The target is the PRD domain of the transcriptional regulatory protein DagR from Salmonella typhimurium: RYGDQIEERVTLLIGCVEQVLGFSLPENLVNPLRKHFLALIGYVQRGLIPQLYSSSLILDRCKDEYDNATLLCRKINELLHIQCPATEVVWLCLFLKECRHYRQRI

The starting design is an 80-residue minibinder: GVQEVLELVEEVRQAARKGDTEKALRVYLQLIETVFDIREDFAENDDIPEQDDEREFAIILNSLDELPADIAEAQEELAQ

Predicted complex (target, then binder):
Amino acid sequence: RYGDQIEERVTLLIGCVEQVLGFSLPENLVNPLRKHFLALIGYVQRGLIPQLYSSSLILDRCKDEYDNATLLCRKINELLHIQCPATEVVWLCLFLKECRHYRQRI
Amino acid sequence: GVQEVLELVEEVRQAARKGDTEKALRVYLQLIETVFDIREDFAENDDIPEQDDEREFAIILNSLDELPADIAEAQEELAQ
């Protein structure tokens, strides 16, 4: 039961990512995304918050992805009742950029 | 390439375990820049086999997924 509730929330978050991207993800991208959200839930619910922060570097490298990554972090915070660490913005920017590259190569 | 990413991840982890917060942050920022450089170079190179690209990306993502918890655990242990 507990795991079912988490899986439902992770499934909703994957849908949010696909909505932001504008296309459905293939399984080789969905699987790492699911693993990521499970890992995020695991350590944040234990109160483990890394004292790392992003810098203007991420804004320079991910200008097109940053607003979407920030939007996704707000959705994650709402659905999971957490406060995303700064490292989450970096991970999502990288993932979104890779998904856009994947689409462009098809 | 990927080996450099793995070395930087370990360096961040070790700096955090020693309580060297300034070094941990500095190396983390270097790690981020290196990852984006590597992935941008891969995106510009049409000769890279898709399987090798996917394997590299998976390794990088896995390393980045492990780091936040490792850093937070190290920081919590030092605070006790």

The binder's second helix lies against target Leu57, Val90 and Leu94, flanked by charged Arg61 and Glu98. Its third helix covers target Trp91, Phe95 and Tyr43, and both helices reach the target loop from Leu48 to Ser54. All structures and binding effects here, however plausible, are predictions rather than measurements.

Each step modifies the incumbent, the best design so far. Substituted residues belong to the binder, and their contact partners to the target.

## Step 1: E40D+P68K

The binder bearing E40D+P68K is predicted to stick about as well as the starting design, which stays. Asp40 keeps the salt bridge to target Arg61 and adds one to Lys97. Lys68 gives up proline's contact with Tyr43 but reaches Thr87, Trp91 and Glu88. The extra contacts bring no evident benefit.

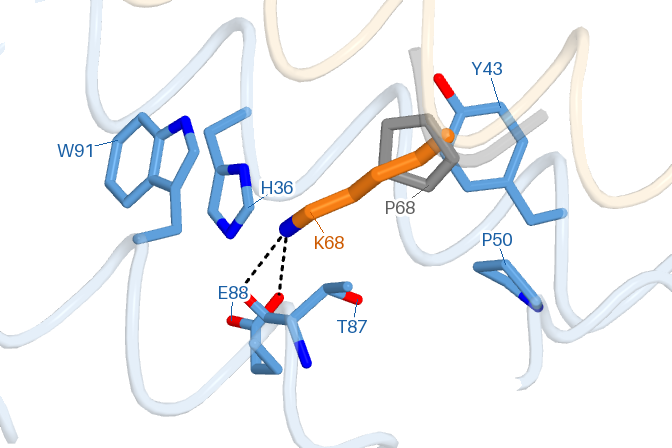
P68K, with the old side chain gray, the new one orange, and target residues including Tyr43, Glu88 and Trp91 blue. Dashes in these pictures mark polar contacts in a single prediction; a bond that most other predictions lack is treated as absent in the text.

## Step 2: L29A+E40Q+F57H

Following L29A+E40Q+F57H, the modelled complex is less stable, so the incumbent stays. Phe57 nestles against target Leu29, Leu94, Phe95 and Glu98, whereas the more polar histidine retains only Glu98. Neutral Gln40 loses the Arg61 salt bridge, while binder position 29 remains peripheral. Either loss could explain the decline.

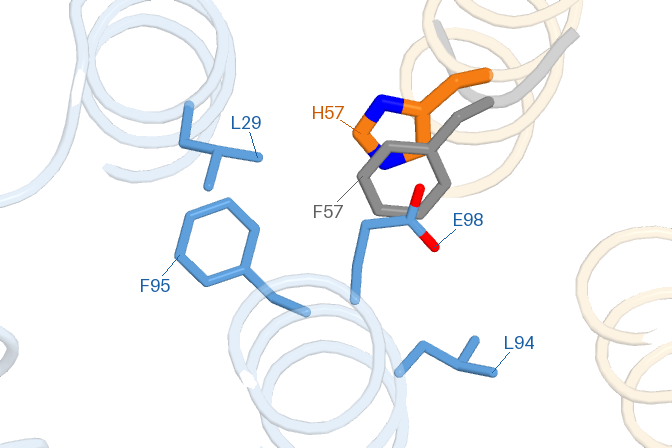
F57H beside target Leu29, Leu94, Phe95 and Glu98.

## Step 3: E54L+E76W

Think of E54L+E76W as roughly neutral for predicted binding; the pair is not kept. Leu54 trades a hydrogen bond to target Asn28 for packing against Tyr102. Trp76 rests on Leu48, which glutamate only grazed, but binder Glu73 loses its own contact there. These exchanges may cancel.

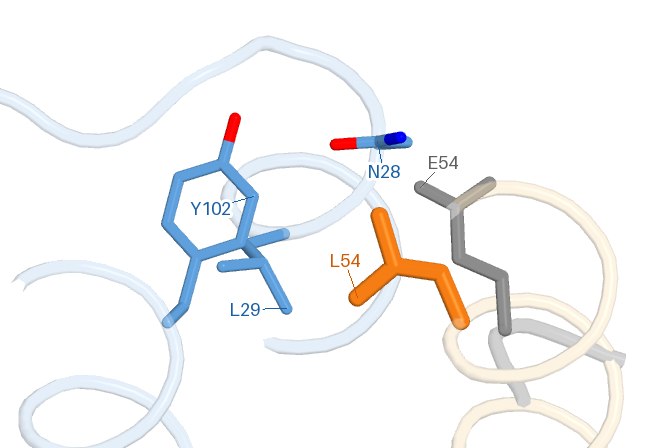
E54L near target Asn28, Leu29 and Tyr102.

## Step 4: E54L+P68F

Adding E54L+P68F should make binding tighter, and this design becomes the incumbent. Leu54 replaces the Asn28 hydrogen bond with packing against target Asn28, Leu29 and Tyr102. Phe68 keeps Tyr43 and exchanges Pro50 for Thr87. Since E54L brings no gain in step 3, the broad aromatic ring may be what helps, though neither substitution is tested alone.

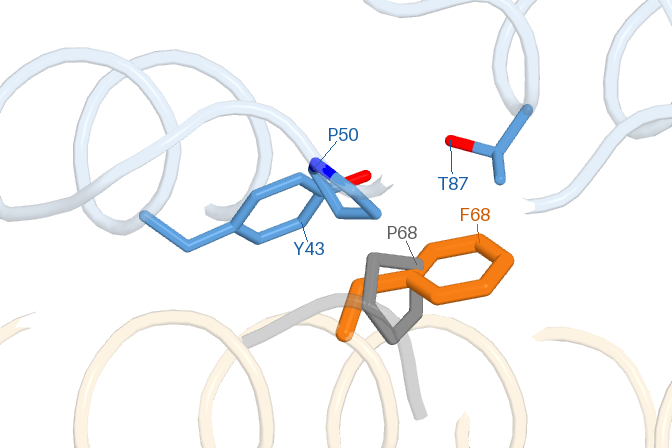
P68F among target Tyr43, Pro50 and Thr87.

## Step 5: F36W+D37Y

The F36W+D37Y mutant is expected to bind less avidly than the incumbent and is dropped. Trp36 touches much the same patch as phenylalanine, gaining target Ile58 and losing Lys97. Tyr37 forfeits aspartate's salt bridge to Arg61 and finds no lasting partner. Lost charge pairing or the bulkier indole could be responsible.

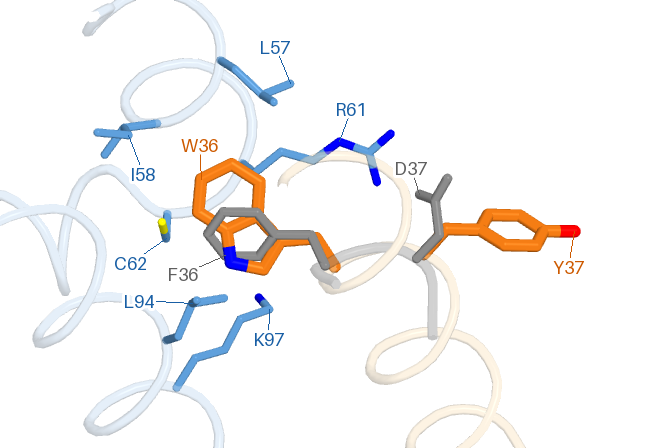
F36W+D37Y with target residues including Ile58, Arg61 and Lys97.

## Step 6: E40D+A43T

Swapped into the incumbent, E40D+A43T severely impairs predicted binding and is rejected. Beforehand, Glu40 pairs with target Arg61 and Ala43 sits against His101; afterwards, the binder cannot be placed reliably. E40D is tolerated in step 1, casting suspicion on the branched threonine, although the background differs.

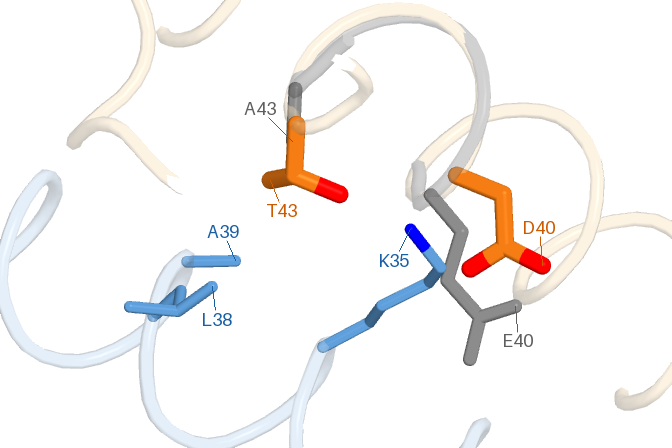
E40D+A43T, with the old binder laid onto the new pose near target Lys35, Leu38 and Ala39.

## Step 7: R39I+E66D

The binder bearing R39I+E66D is predicted to stick better and becomes the incumbent. Arg39's salt bridge with target Glu98 gives way to isoleucine packing against Leu94, Lys97 and Glu98. Even charged residues offer nonpolar stems, and covering these plausibly helps. Position 66 makes no persistent contact either way, though its effect is not isolated.

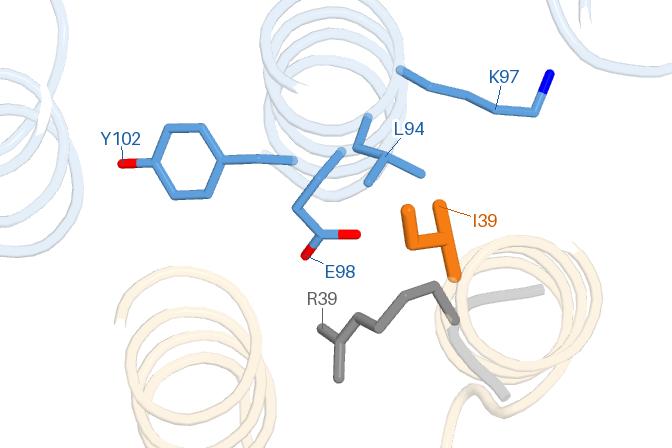
R39I beside target Leu94, Lys97, Glu98 and Tyr102.

## Step 8: D37Q+A43L+E50Q

Following D37Q+A43L+E50Q, the modelled complex is far less stable, and the incumbent stays. The binder docks differently, with Leu43 against target Leu57, Ile58 and Arg61 instead of His101. Asp37's salt bridge to Arg61 and Glu50's hydrogen bond to Tyr102 disappear. As in step 6, enlarging Ala43 may disrupt a close fit.

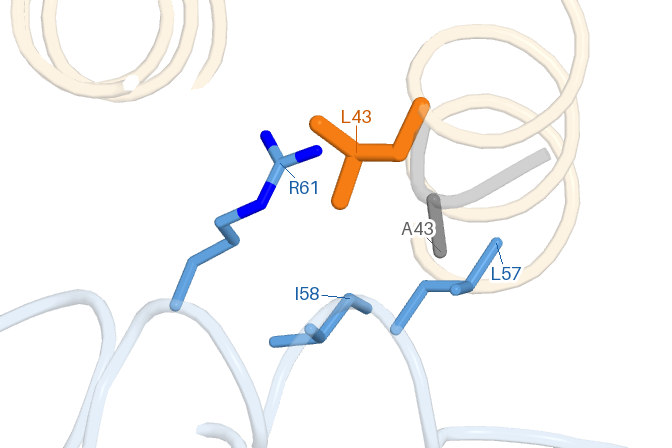
A43L, with the old binder laid onto the new pose near target Leu57, Ile58 and Arg61.

## Step 9: E50V+F68L

Think of E50V+F68L as a large downgrade to predicted binding; it is discarded. The binder again shifts: position 50 leaves target Tyr102 for Arg61 and Lys97, and position 68 leaves Tyr43 and Thr87 for Lys35. Glu50's hydrogen bond, Phe68's ring or both may help set the original orientation.

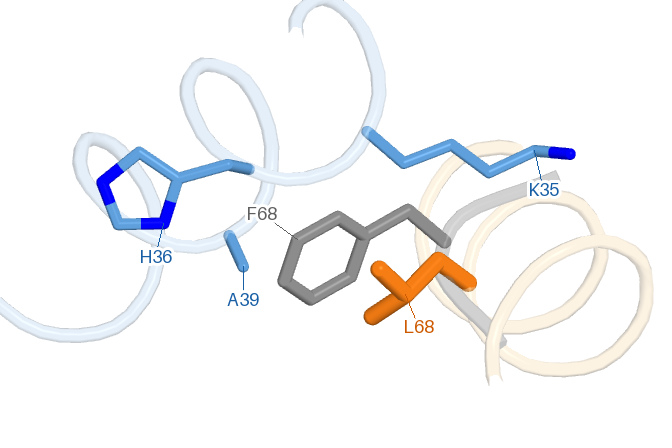
F68L, with the old binder laid onto the new pose near target Lys35, His36 and Ala39.

## Step 10: L61M+D65T

Adding L61M+D65T is expected to tighten binding, and both carry forward. Met61 retains target Trp91 and Phe95, adding Leu94 and a hydrogen bond from its backbone to Trp91. Thr65 keeps hydrogen bonds to His36 and Trp91, loses Ala39 and Tyr43, and meets Lys35. Flexible methionine and uncharged threonine may suit this largely aromatic surface better.

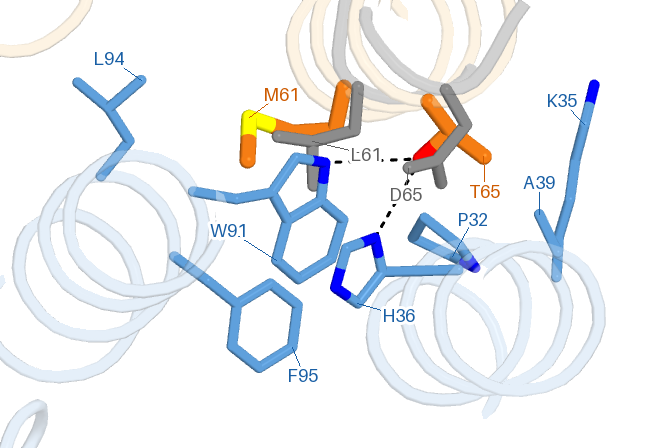
L61M+D65T with target residues including His36, Trp91, Leu94 and Phe95.

## Step 11: L25Q+F36I

The L25Q+F36I mutant is predicted to bind much as the incumbent does and is not kept. Gln25 preserves leucine's packing against target Tyr53 and adds a hydrogen bond to its backbone. The smaller Ile36 holds Arg61, Cys62 and Leu94 but loses Ile58 and Lys97. Gain and loss may balance.

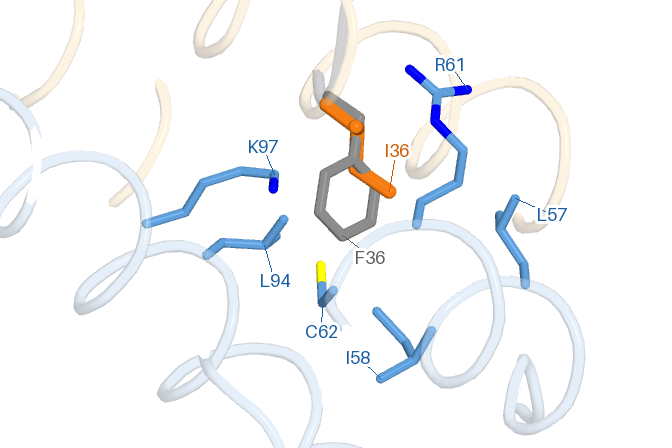
F36I with target residues including Ile58, Cys62 and Lys97.

## Step 12: A24M+L25Q+F36I

Swapped into the incumbent, A24M+L25Q+F36I leaves computed binding essentially unaltered and is set aside. Gln25 and Ile36 behave as in step 11, while Met24 settles against target Leu52, which alanine scarcely reaches. This added hydrophobic contact makes no clear difference here.

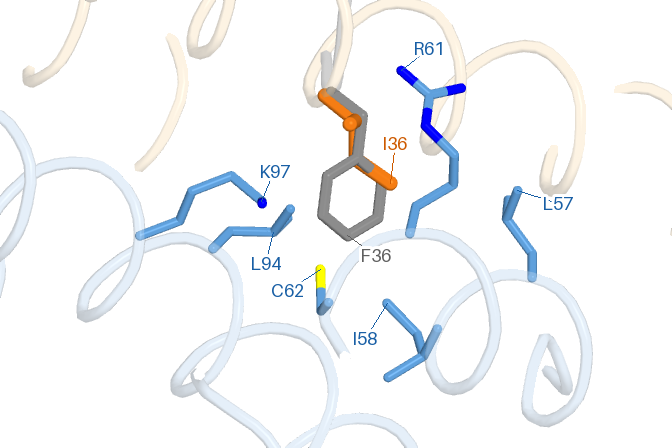
F36I with target residues including Leu57, Arg61 and Leu94.

## Step 13: L25Q+L29K+Q51K

Following L25Q+L29K+Q51K, the modelled complex is about equally stable, so the incumbent stays. Gln25 again bonds to the backbone of target Tyr53, now leaning on Leu52. Lys29 exchanges Ser54 and Ile58 for Leu57, and Lys51 loses glutamine's hydrogen bond to Asn28, perhaps offsetting any gain.

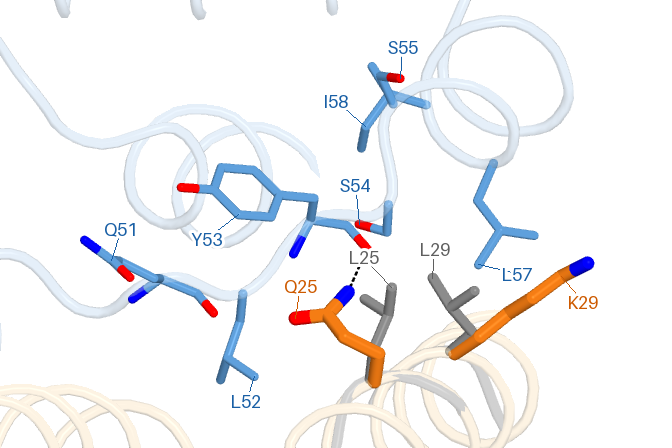
L25Q+L29K with target residues including Leu52, Tyr53 and Leu57.

## Step 14: A24M+L25Q+D53K

Think of A24M+L25Q+D53K as a slight upgrade to predicted binding, enough to replace the incumbent. Met24 and Gln25 engage target Leu52 and Tyr53 as in step 12, now with binder Phe36 intact. Lys53 replaces a salt bridge to Arg105 with packing beside that like charge. Binder Glu50 now pairs with Arg105, possibly easing the repulsion. No single substitution can take the credit.

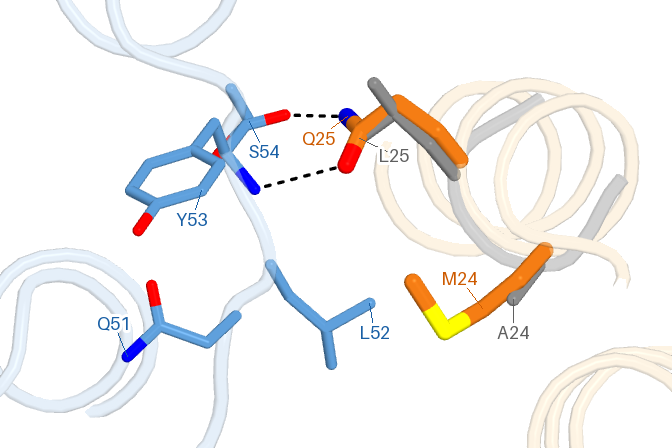
A24M+L25Q along target Gln51, Leu52, Tyr53 and Ser54.

## Step 15: M24V+Y28I+K53Y

Adding M24V+Y28I+K53Y is expected to weaken binding, so none is kept. Val24 hardly reaches target Leu52, Ile28 loses Tyr53, and binder Gln25 also lets go of that residue. The binder's new Tyr53 hydrogen-bonds to Arg105, apparently too little compensation for shorter, branched side chains loosening the hold on the loop.

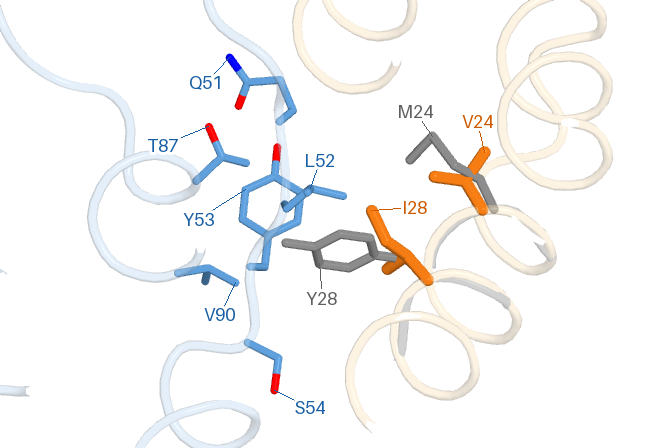
M24V+Y28I with target residues including Leu52, Tyr53 and Thr87.

## Step 16: Y28F+F36L

The Y28F+F36L mutant is predicted to bind about as avidly as the incumbent, which stays. Phe28 keeps target Leu52 and Tyr53, suggesting that the hydroxyl is dispensable. Leu36 exchanges Ile58 and Cys62 for Leu57 while retaining Arg61, Leu94 and Lys97. Like step 11, this suggests that position 36 needs no aromatic ring.

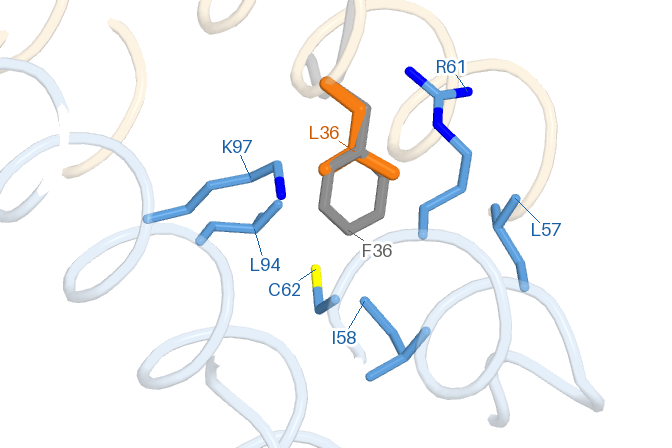
F36L with target residues including Leu57, Arg61, Leu94 and Lys97.

## Step 17: Q25N+E76V

Swapped into the incumbent, Q25N+E76V barely alters computed binding and is not adopted. The shorter amide of Asn25 preserves both packing and the backbone hydrogen bond with target Tyr53. Val76 touches Leu48 as glutamate does, so the tie fits the conserved contacts.

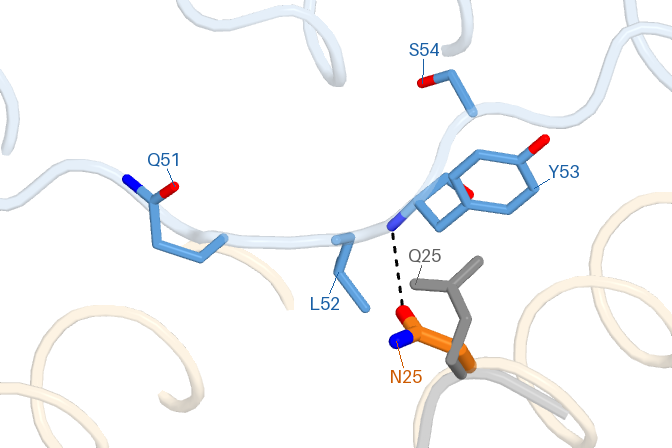
Q25N beside target Gln51, Leu52, Tyr53 and Ser54.

## What the predictions favor

The best design comes from step 14 and carries A24M+L25Q+R39I+D53K+E54L+L61M+D65T+E66D+P68F. It is predicted to bind far better than the start, with a confidently modelled interface.

Its sequence is: GVQEVLELVEEVRQAARKGDTEKMQRVYLQLIETVFDIIEDFAENDDIPEQDKLREFAIIMNSLTDLFADIAEAQEELAQ

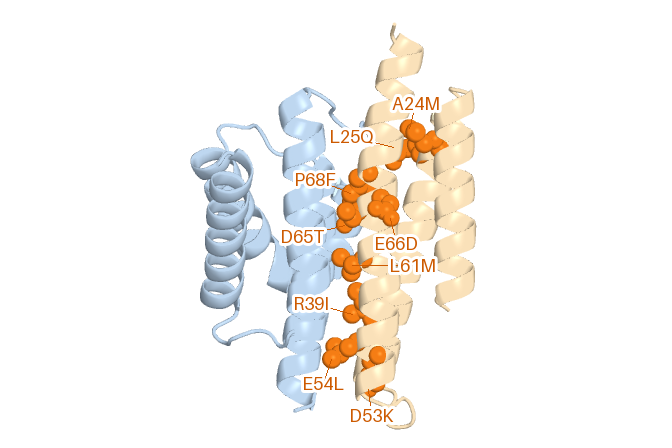
The final complex, with the target pale blue, the binder pale orange, and side chains that differ from the start as orange spheres.

The predictions favor a hydrophobic center, with binder Ile39, Phe57 and Met61 covering the region around target Trp91, Leu94 and Phe95. Binder Leu54 and aromatic Phe68 extend that surface, and Thr65 supplies uncharged hydrogen bonds. Position 36 appears to accept phenylalanine, leucine or isoleucine.

Facing the target loop, they favor a long nonpolar side chain at binder position 24, an amide at 25 and an aromatic ring at 28. Acids at 37 and 40 complement target Arg61, while binder Glu50 serves target Tyr102 and Arg105.

They disfavor designs that enlarge binder Ala43, neutralize those acids, put tryptophan at 36 or histidine at 57, or replace the rings at 28 and 68 with branched aliphatic side chains. Because substitutions are always tested in groups, each of these preferences remains an inference.